Mutational analysis of a nanobody against a winged helix-turn-helix protein

The target was a winged helix-turn-helix domain-containing protein from a Thermoproteota archaeon.

Target sequence: MYRSKLQICIEILCALASNGAMNLMWLRTTVELEKTHLIQHLKLLTNHNLVEKQNLGSNNGVYVVTKRGLTVLKVVSPIIKEAHKIQLRDFKAISGVLTVAGY

Starting nanobody, numbered sequentially along the chain: EVQLVESGGGLVQAGGSLRLSCAASGRTSSIRITGWFRQAPGKERTFVARILSSDGSTYYADSVKGRFTISRDNAKNTVYLQMNSLKPEDTAIYYCAAYALLGPLQSSEYWGQGTQVTVSS

Here is the predicted structure of the unmutated complex.
Amino acid sequence: MYRSKLQICIEILCALASNGAMNLMWLRTTVELEKTHLIQHLKLLTNHNLVEKQNLGSNNGVYVVTKRGLTVLKVVSPIIKEAHKIQLRDFKAISGVLTVAGY
Amino acid sequence: EVQLVESGGGLVQAGGSLRLSCAASGRTSSIRITGWFRQAPGKERTFVARILSSDGSTYYADSVKGRFTISRDNAKNTVYLQMNSLKPEDTAIYYCAAYALLGPLQSSEYWGQGTQVTVSS
Repeated sequence: MYRSKLQICIEILCALASNGAMNLMWLRTTVELEKTHLIQHLKLLTNHNLVEKQNLGSNNGVYVVTKRGLTVLKVVSPIIKEAHKIQLRDFKAISGVLTVAGY
Repeated sequence: EVQLVESGGGLVQAGGSLRLSCAASGRTSSIRITGWFRQAPGKERTFVARILSSDGSTYYADSVKGRFTISRDNAKNTVYLQMNSLKPEDTAIYYCAAYALLGPLQSSEYWGQGTQVTVSS
């Protein structure tokens, strides 16, 4: 199943919000992404201050969702859910018109 | 503060089955993710499977999909790995690992001592 960049970013934010700070290995298994793809999305999220990488005195840091990242989750969720409902309803209506017309 | 003990390893013929168990004790409510990893002689430790505490969702390495099943018994604080259709290349030490959140911004990972699985041809 393909996931949009937006879906992947939301999944990362949700994983960090629910599970707390996570290193790359555990985050990768949680959001089910290749290491390279996960790093690319984490770079996007850190550049926009939705996620922060913290070094804990080892070579492996952890990622944590920021206050701004949590705000994004709260604001975006109802909008995405409503947009999905509208899109699904419109798809069903259009399919019906095509079917009646013999397409 | 979390202890993990694996069991169920052993010698089995190719095509056979084994069930590994990972019993958790201590602050088990702090565990967010439990998984299995394996290490063949002379090779790096690799991911096998994991299960999330939140909703029980599972994820598998491609090499074991369709043959291995990870599951959890919450009453026993135990995670299982059912291994079917075993191949000689599945021979490894299998480690149980857990990711836990112990407090605000306090995360830890815990590892068991490992259990040997040997698959003979």

All structures and effects on binding described here were computed, not measured.

1. I33L+R50F+Y99E was computed to be highly unfavorable, and no reliable binding pose emerged. In the starting nanobody, Ile33 of CDR1 packed against target Trp26. Arg50 of CDR2 hydrogen-bonded to the backbone of target Thr29 and Thr30 and formed a salt bridge with target Glu32, while Tyr99 of CDR3 lay against target Met22 and Trp26. Phenylalanine could not supply arginine's polar bonds, and glutamate brought charge to a nonpolar patch, but the individual effects could not be separated.

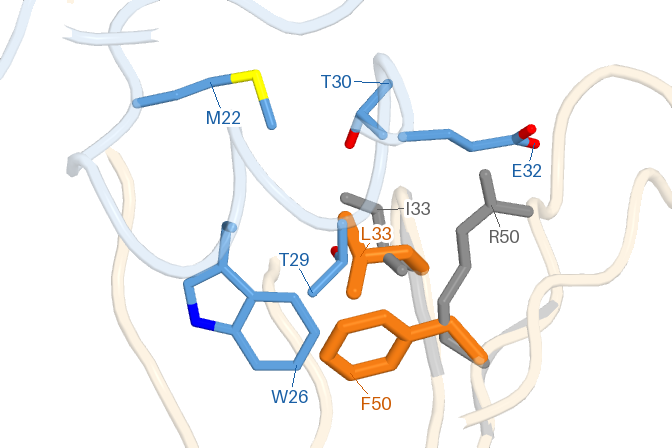
R50F and I33L overlaid on the earlier pose near target Trp26, Thr29, Thr30 and Glu32, with old side chains gray, new ones orange and target residues blue. The close-ups each come from a single predicted structure, whose polar contacts are dashed; the text follows the consensus of the predictions, so the two can differ.

2. Y99G gave a poorer predicted binder, which could not be placed on the target with confidence. Besides covering target Met22 and Trp26, the tyrosine had hydrogen-bonded to the backbone of target Ala21. Glycine offered no side chain for either role and may also have loosened CDR3.

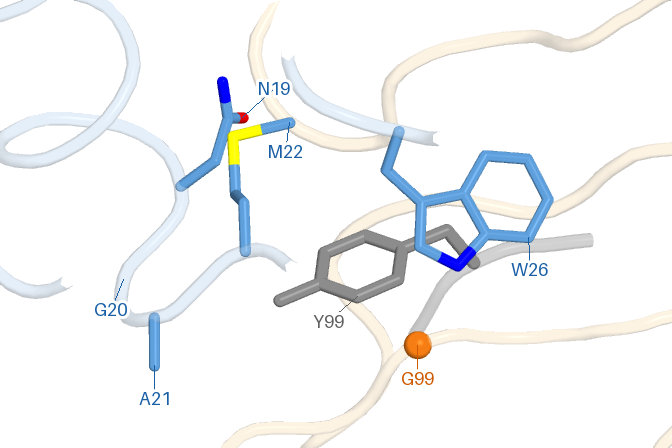
Y99G near target Ala21, Met22 and Trp26.

3. With L52M+T58I+Y99F, the modelled interface improved, and this mutant became the running best. Phe99 lacked the hydroxyl needed for the bond to target Ala21, but packed against target Asn19 as well as Met22 and Trp26. In CDR2, Met52 touched target Thr30 more lightly than leucine had, and Ile58, like threonine, only grazed target Glu32. The tyrosine's hydrogen bond thus appeared dispensable, although no single mutation could be credited.

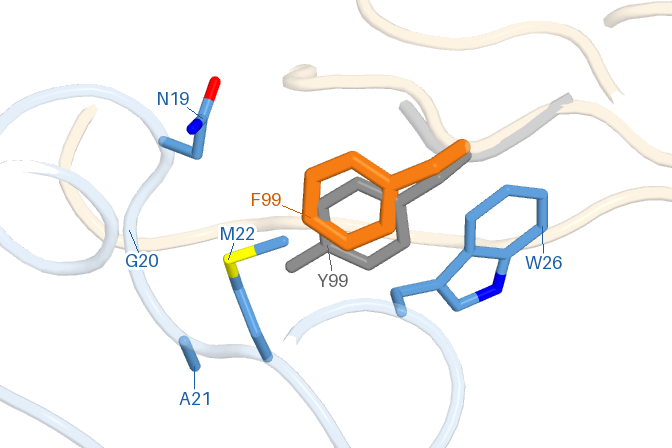
Y99F near target Asn19, Ala21, Met22 and Trp26.

4. R32K left predicted affinity essentially unchanged and was not retained. The nanobody's Arg32, in CDR1, had hydrogen-bonded to the backbone of target Ser18, whereas lysine merely brushed Ser18 and Asn19. That bond probably contributed little, at least when a long, positive side chain remained.

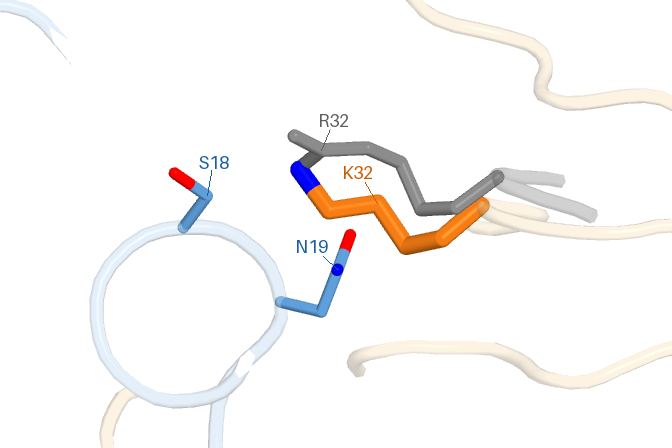
R32K beside target Ser18 and Asn19.

5. R50P was expected to reduce affinity sharply, and the mutant had no dependable pose. Proline could neither donate hydrogen bonds to the backbone of target Thr29 and Thr30 nor pair with target Glu32. This suggested that arginine served as a polar anchor, although proline may also have distorted the nanobody's strand.

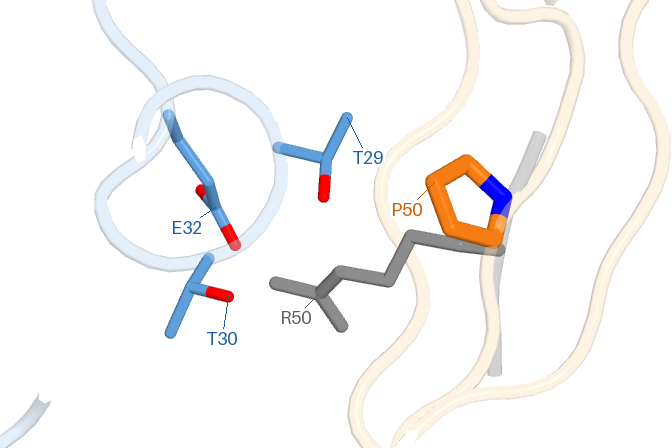
R50P overlaid on the earlier pose near target Thr29, Thr30 and Glu32.

6. A98V was computed to be favorable and was carried into the running best. Both alanine and valine at this CDR3 position made only marginal contact with target Trp26, so the contacts did not explain the gain. Valine, which favors extended backbones, may have steadied the base of the loop.

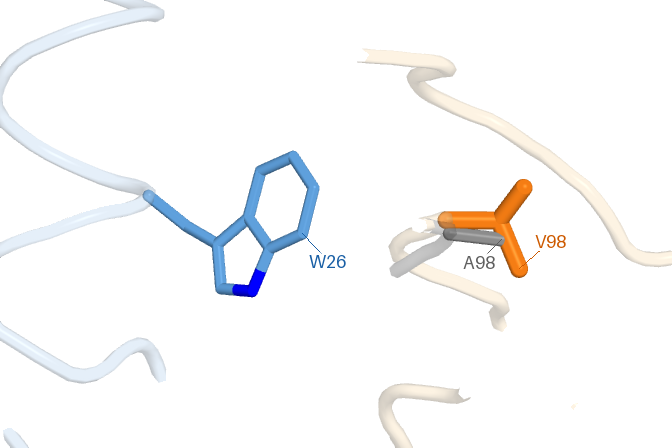
A98V near target Trp26.

7. V98E made the modelled interface deteriorate severely, leaving no credible pose. Since valine had scarcely reached target Trp26, lost packing with the target was an unlikely cause. A carboxylate may instead have been poorly accommodated at the base of CDR3.

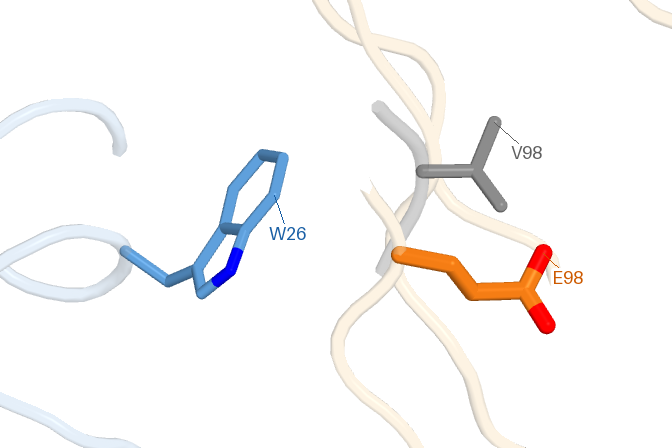
V98E near target Trp26.

8. Y59R produced a much poorer predicted binder. Tyr59 of CDR2 had rested against target Glu32. The new arginine formed a salt bridge with that glutamate and hydrogen-bonded to the backbone of target Thr29 and Thr30, but the nanobody's Arg50 lost its own bonds to Glu32 and Thr30. Nanobody Glu109 also lost packing against target Trp26, while Phe99 gained contact with target Ala21. The arginines apparently competed for the same partners, so the new bonds came at the expense of existing ones.

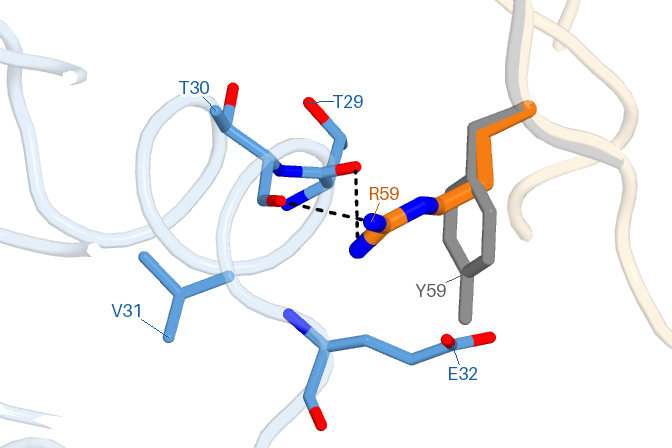
Y59R near target Thr29, Thr30 and Glu32, with the earlier binder overlaid on the new pose.

9. For R32L+I33F+F99V, the computed effect was strongly unfavorable, and no convincing complex was obtained. Nanobody Arg32 had lightly touched target Asn19, Ile33 had packed against target Trp26, and Phe99 had spanned Asn19, Met22 and Trp26. The mutant removed a charge and redistributed bulk around the tryptophan, but this comparison alone could not identify the damaging change.

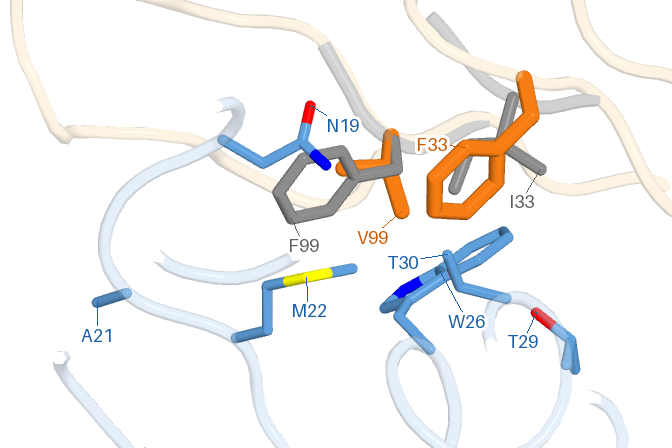
F99V and I33F overlaid on the earlier pose near target Asn19, Met22 and Trp26.

10. A97E was expected to weaken binding greatly and yielded no trustworthy pose. Ala97, at the start of CDR3, had packed directly against target Trp26. A methyl group suited this close approach to the indole ring, whereas glutamate probably crowded it and buried a charge.

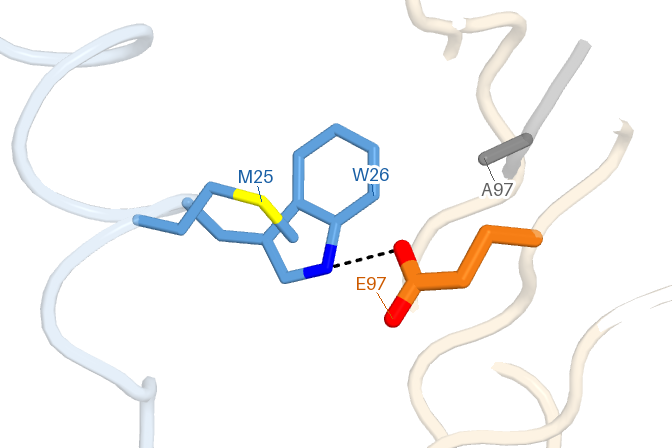
A97E beside target Met25 and Trp26.

11. With I33A+V98A+L105F, the modelled interface deteriorated markedly and the pose shifted. Ala33 still packed against target Trp26, and Ala98 still grazed it. In CDR3, Leu105 had contacted target Gly20, whereas Phe105 lay against target Gln54 and Val64. Nanobody Arg50 gained contacts with target Trp26 and Thr29 but lost its bonds to Thr30 and Glu32, and target Asn19 exchanged nanobody Phe99 for Met52 as a partner. Both the disturbed anchor and the reversal of A98V may have contributed.

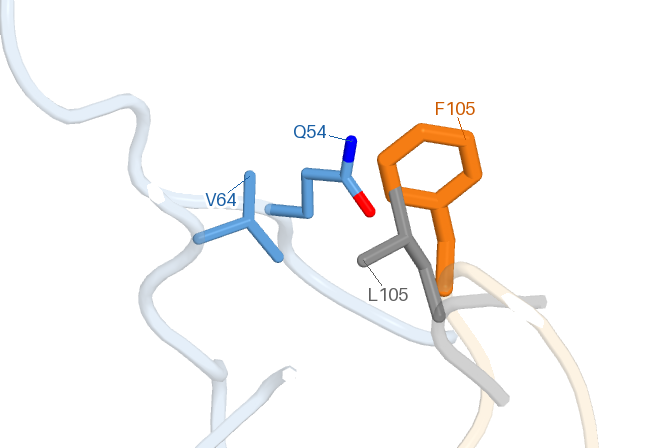
L105F near target Gln54 and Val64, with the earlier binder overlaid on the new pose.

12. F99V alone was expected to enhance affinity, and it joined the running best. Valine kept the packing against target Trp26 but gave up Asn19 and Met22. Nanobody Arg32 and Ile33 now packed against target Asn19, and Met52 against target Thr30, although Glu109 lost packing against Trp26. The smaller side chain may have let CDR1 and CDR2 settle closer. This result also implicated R32L, I33F or both in the outcome of mutant 9.

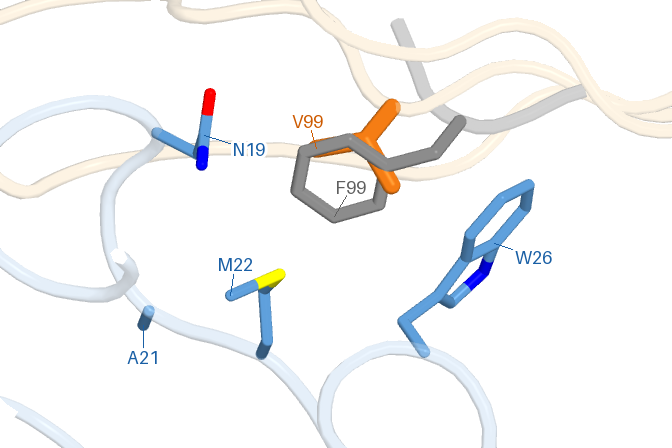
F99V near target Asn19, Met22 and Trp26.

13. R32L+V99T+S107M was a far poorer predicted binder, with no well-defined pose. Nanobody Arg32 had engaged target Ser18 and Asn19, while Ser107 of CDR3 had packed against target Gly20 and hydrogen-bonded to the backbone of Ala21. Neither leucine nor methionine could reproduce those side-chain bonds, and Thr99 put a hydroxyl where valine had met target Trp26. Any of these changes could have been responsible.

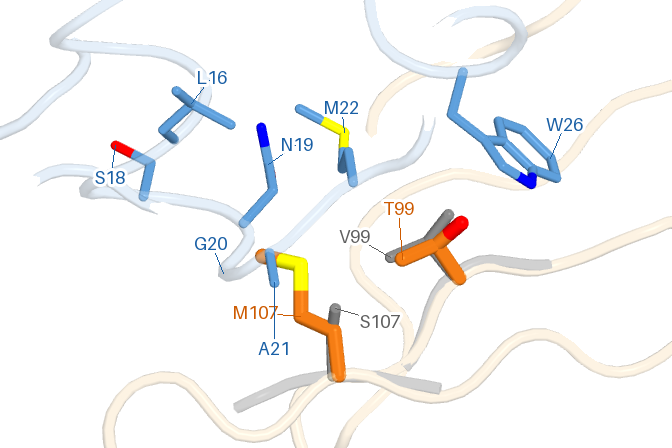
S107M and V99T overlaid on the earlier pose near target Gly20, Ala21 and Trp26.

14. The CDR3 mutant V99I+L101V+L105F was computed to be very unfavorable. Ile99 preserved the contact with target Trp26, and Val101 packed against target Asn19, which leucine had only skimmed. However, Leu105 had nestled against target Ala17, Val64 and Val65 and formed a backbone-to-backbone hydrogen bond with Ala21. Phe105 lost that bond and made only glancing contacts. A poor fit of the rigid ring was plausible, though this mutation was not isolated.

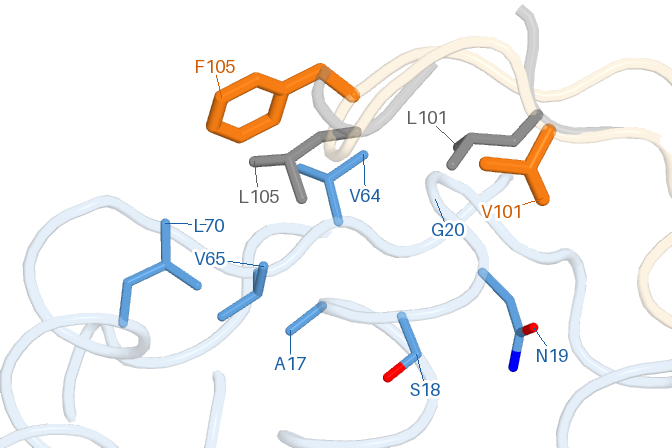
L105F and L101V near target Ala17, Asn19, Val64 and Val65.

15. V98R was expected to reduce affinity. Arginine, like valine, hardly touched target Trp26, so the contacts offered no explanation. Together with V98E, the result suggested that this position preferred a compact nonpolar residue to a long side chain of either charge.

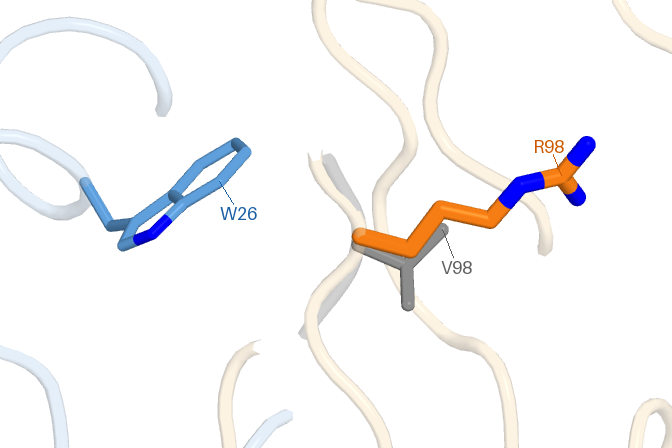
V98R near target Trp26.

16. Under I33L+S54N+Y59R, the modelled interface deteriorated substantially and the nanobody changed pose. Leu33 kept isoleucine's contact with target Trp26 but not with Asn19, which nanobody Arg32 also released. In CDR2, Asn54 lost serine's faint contact with target Val100, and Arg59 merely brushed target Thr29 and Thr30, where tyrosine had packed against Thr29 and Glu32. Nanobody Arg50 again lost its bonds to target Thr30 and Glu32, echoing the effect of Y59R alone.

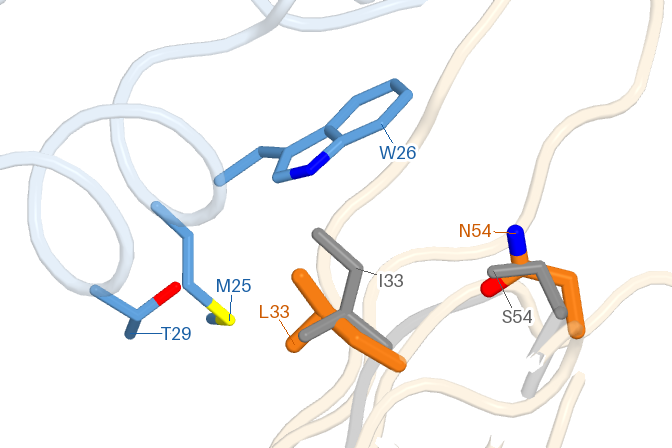
I33L and S54N, with target Met25, Trp26 and Thr29 drawn and the earlier binder overlaid on the new pose.

17. M52S+S107Q+E109H was computed to be deeply unfavorable, and its pose was uncertain. Nanobody Met52 had packed against target Thr30, Ser107 had bonded to the backbone of target Ala21, and Glu109 of CDR3 had hydrogen-bonded to target Trp26. Serine was probably too short to replace methionine, glutamine too long for the target loop, or histidine a poorer acceptor for the indole NH; these possibilities were not distinguished.

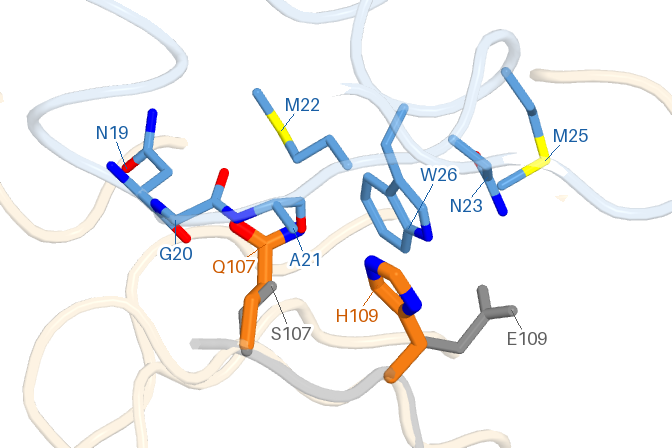
S107Q and E109H overlaid on the earlier pose near target Gly20, Ala21 and Trp26.

18. V99L was computed to be roughly neutral, so valine stayed. Leucine reached target Met22 as well as Trp26, but nanobody Ile33 lost its packing against target Asn19. The gain and loss may have offset each other, consistent with a site that accepted either aliphatic residue.

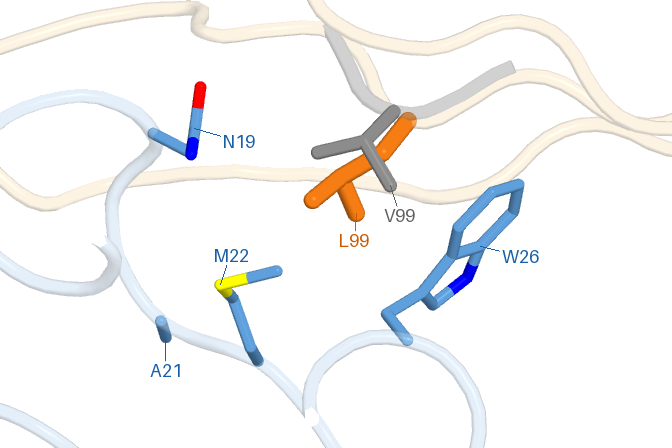
V99L near target Asn19, Met22 and Trp26.

19. Y59E+L105K+S107G was expected to lower affinity drastically, and no stable placement was found. Glu59 replaced the tyrosine beside target Glu32, inviting repulsion. Lys105 introduced charge where leucine had met target Ala17, Val64 and Val65, and Gly107 lacked the hydroxyl for bonding to target Ala21. Each was a plausible liability, but their shares remained unknown.

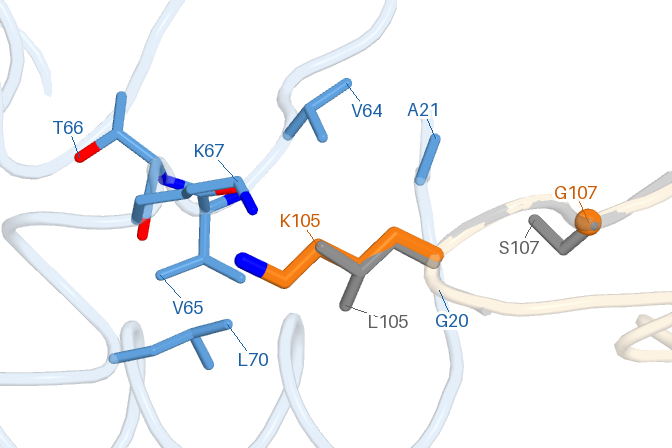
L105K and S107G overlaid on the earlier pose near target Gly20, Ala21, Val64 and Val65.

The best design overall was mutant 12, which carried L52M+T58I+A98V+Y99V relative to the start. It was a far better predicted binder than the starting nanobody, with a confidently modelled interface.

Final sequence: EVQLVESGGGLVQAGGSLRLSCAASGRTSSIRITGWFRQAPGKERTFVARIMSSDGSIYYADSVKGRFTISRDNAKNTVYLQMNSLKPEDTAIYYCAVVALLGPLQSSEYWGQGTQVTVSS

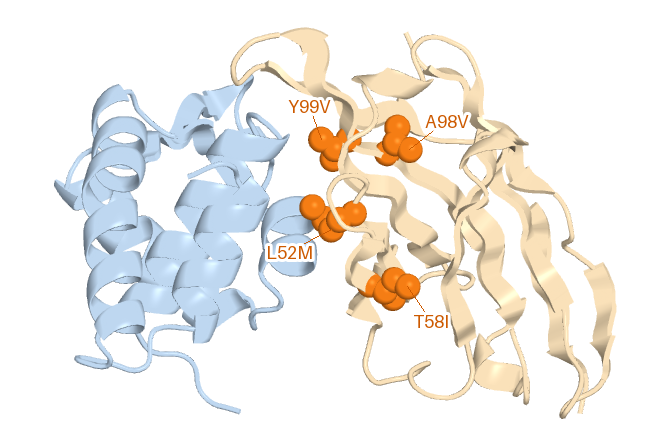
The final complex, with the target pale blue, the binder pale orange and side chains that differ from the start shown as orange spheres.

The predictions favored a largely nonpolar surface around the target's helical Met25 and Trp26, supplied by nanobody Ile33, Phe37, Ala97, Val99 and Trp111, with Glu109 hydrogen-bonding to the indole. Position 97 did better with alanine than glutamate. Position 99 did best with valine or leucine, and position 98, despite little direct contact, with valine.

At target Thr29, Thr30 and Glu32, the models favored Arg50 as the polar anchor, flanked by packing from Phe47, Met52 and Tyr59. On the other side, nanobody Leu105 fitted against target Ala17, Val64 and Val65, a small hydrogen-bonding Ser107 met target Gly20 and Ala21, and arginine or lysine served at nanobody position 32. The support for Leu105, Ser107 and Glu109 was less direct, since they were changed only in combinations.

The predictions argued against glutamate at nanobody position 97, either charge at 98, glycine at 99, replacing Arg50, and adding a competing arginine at 59.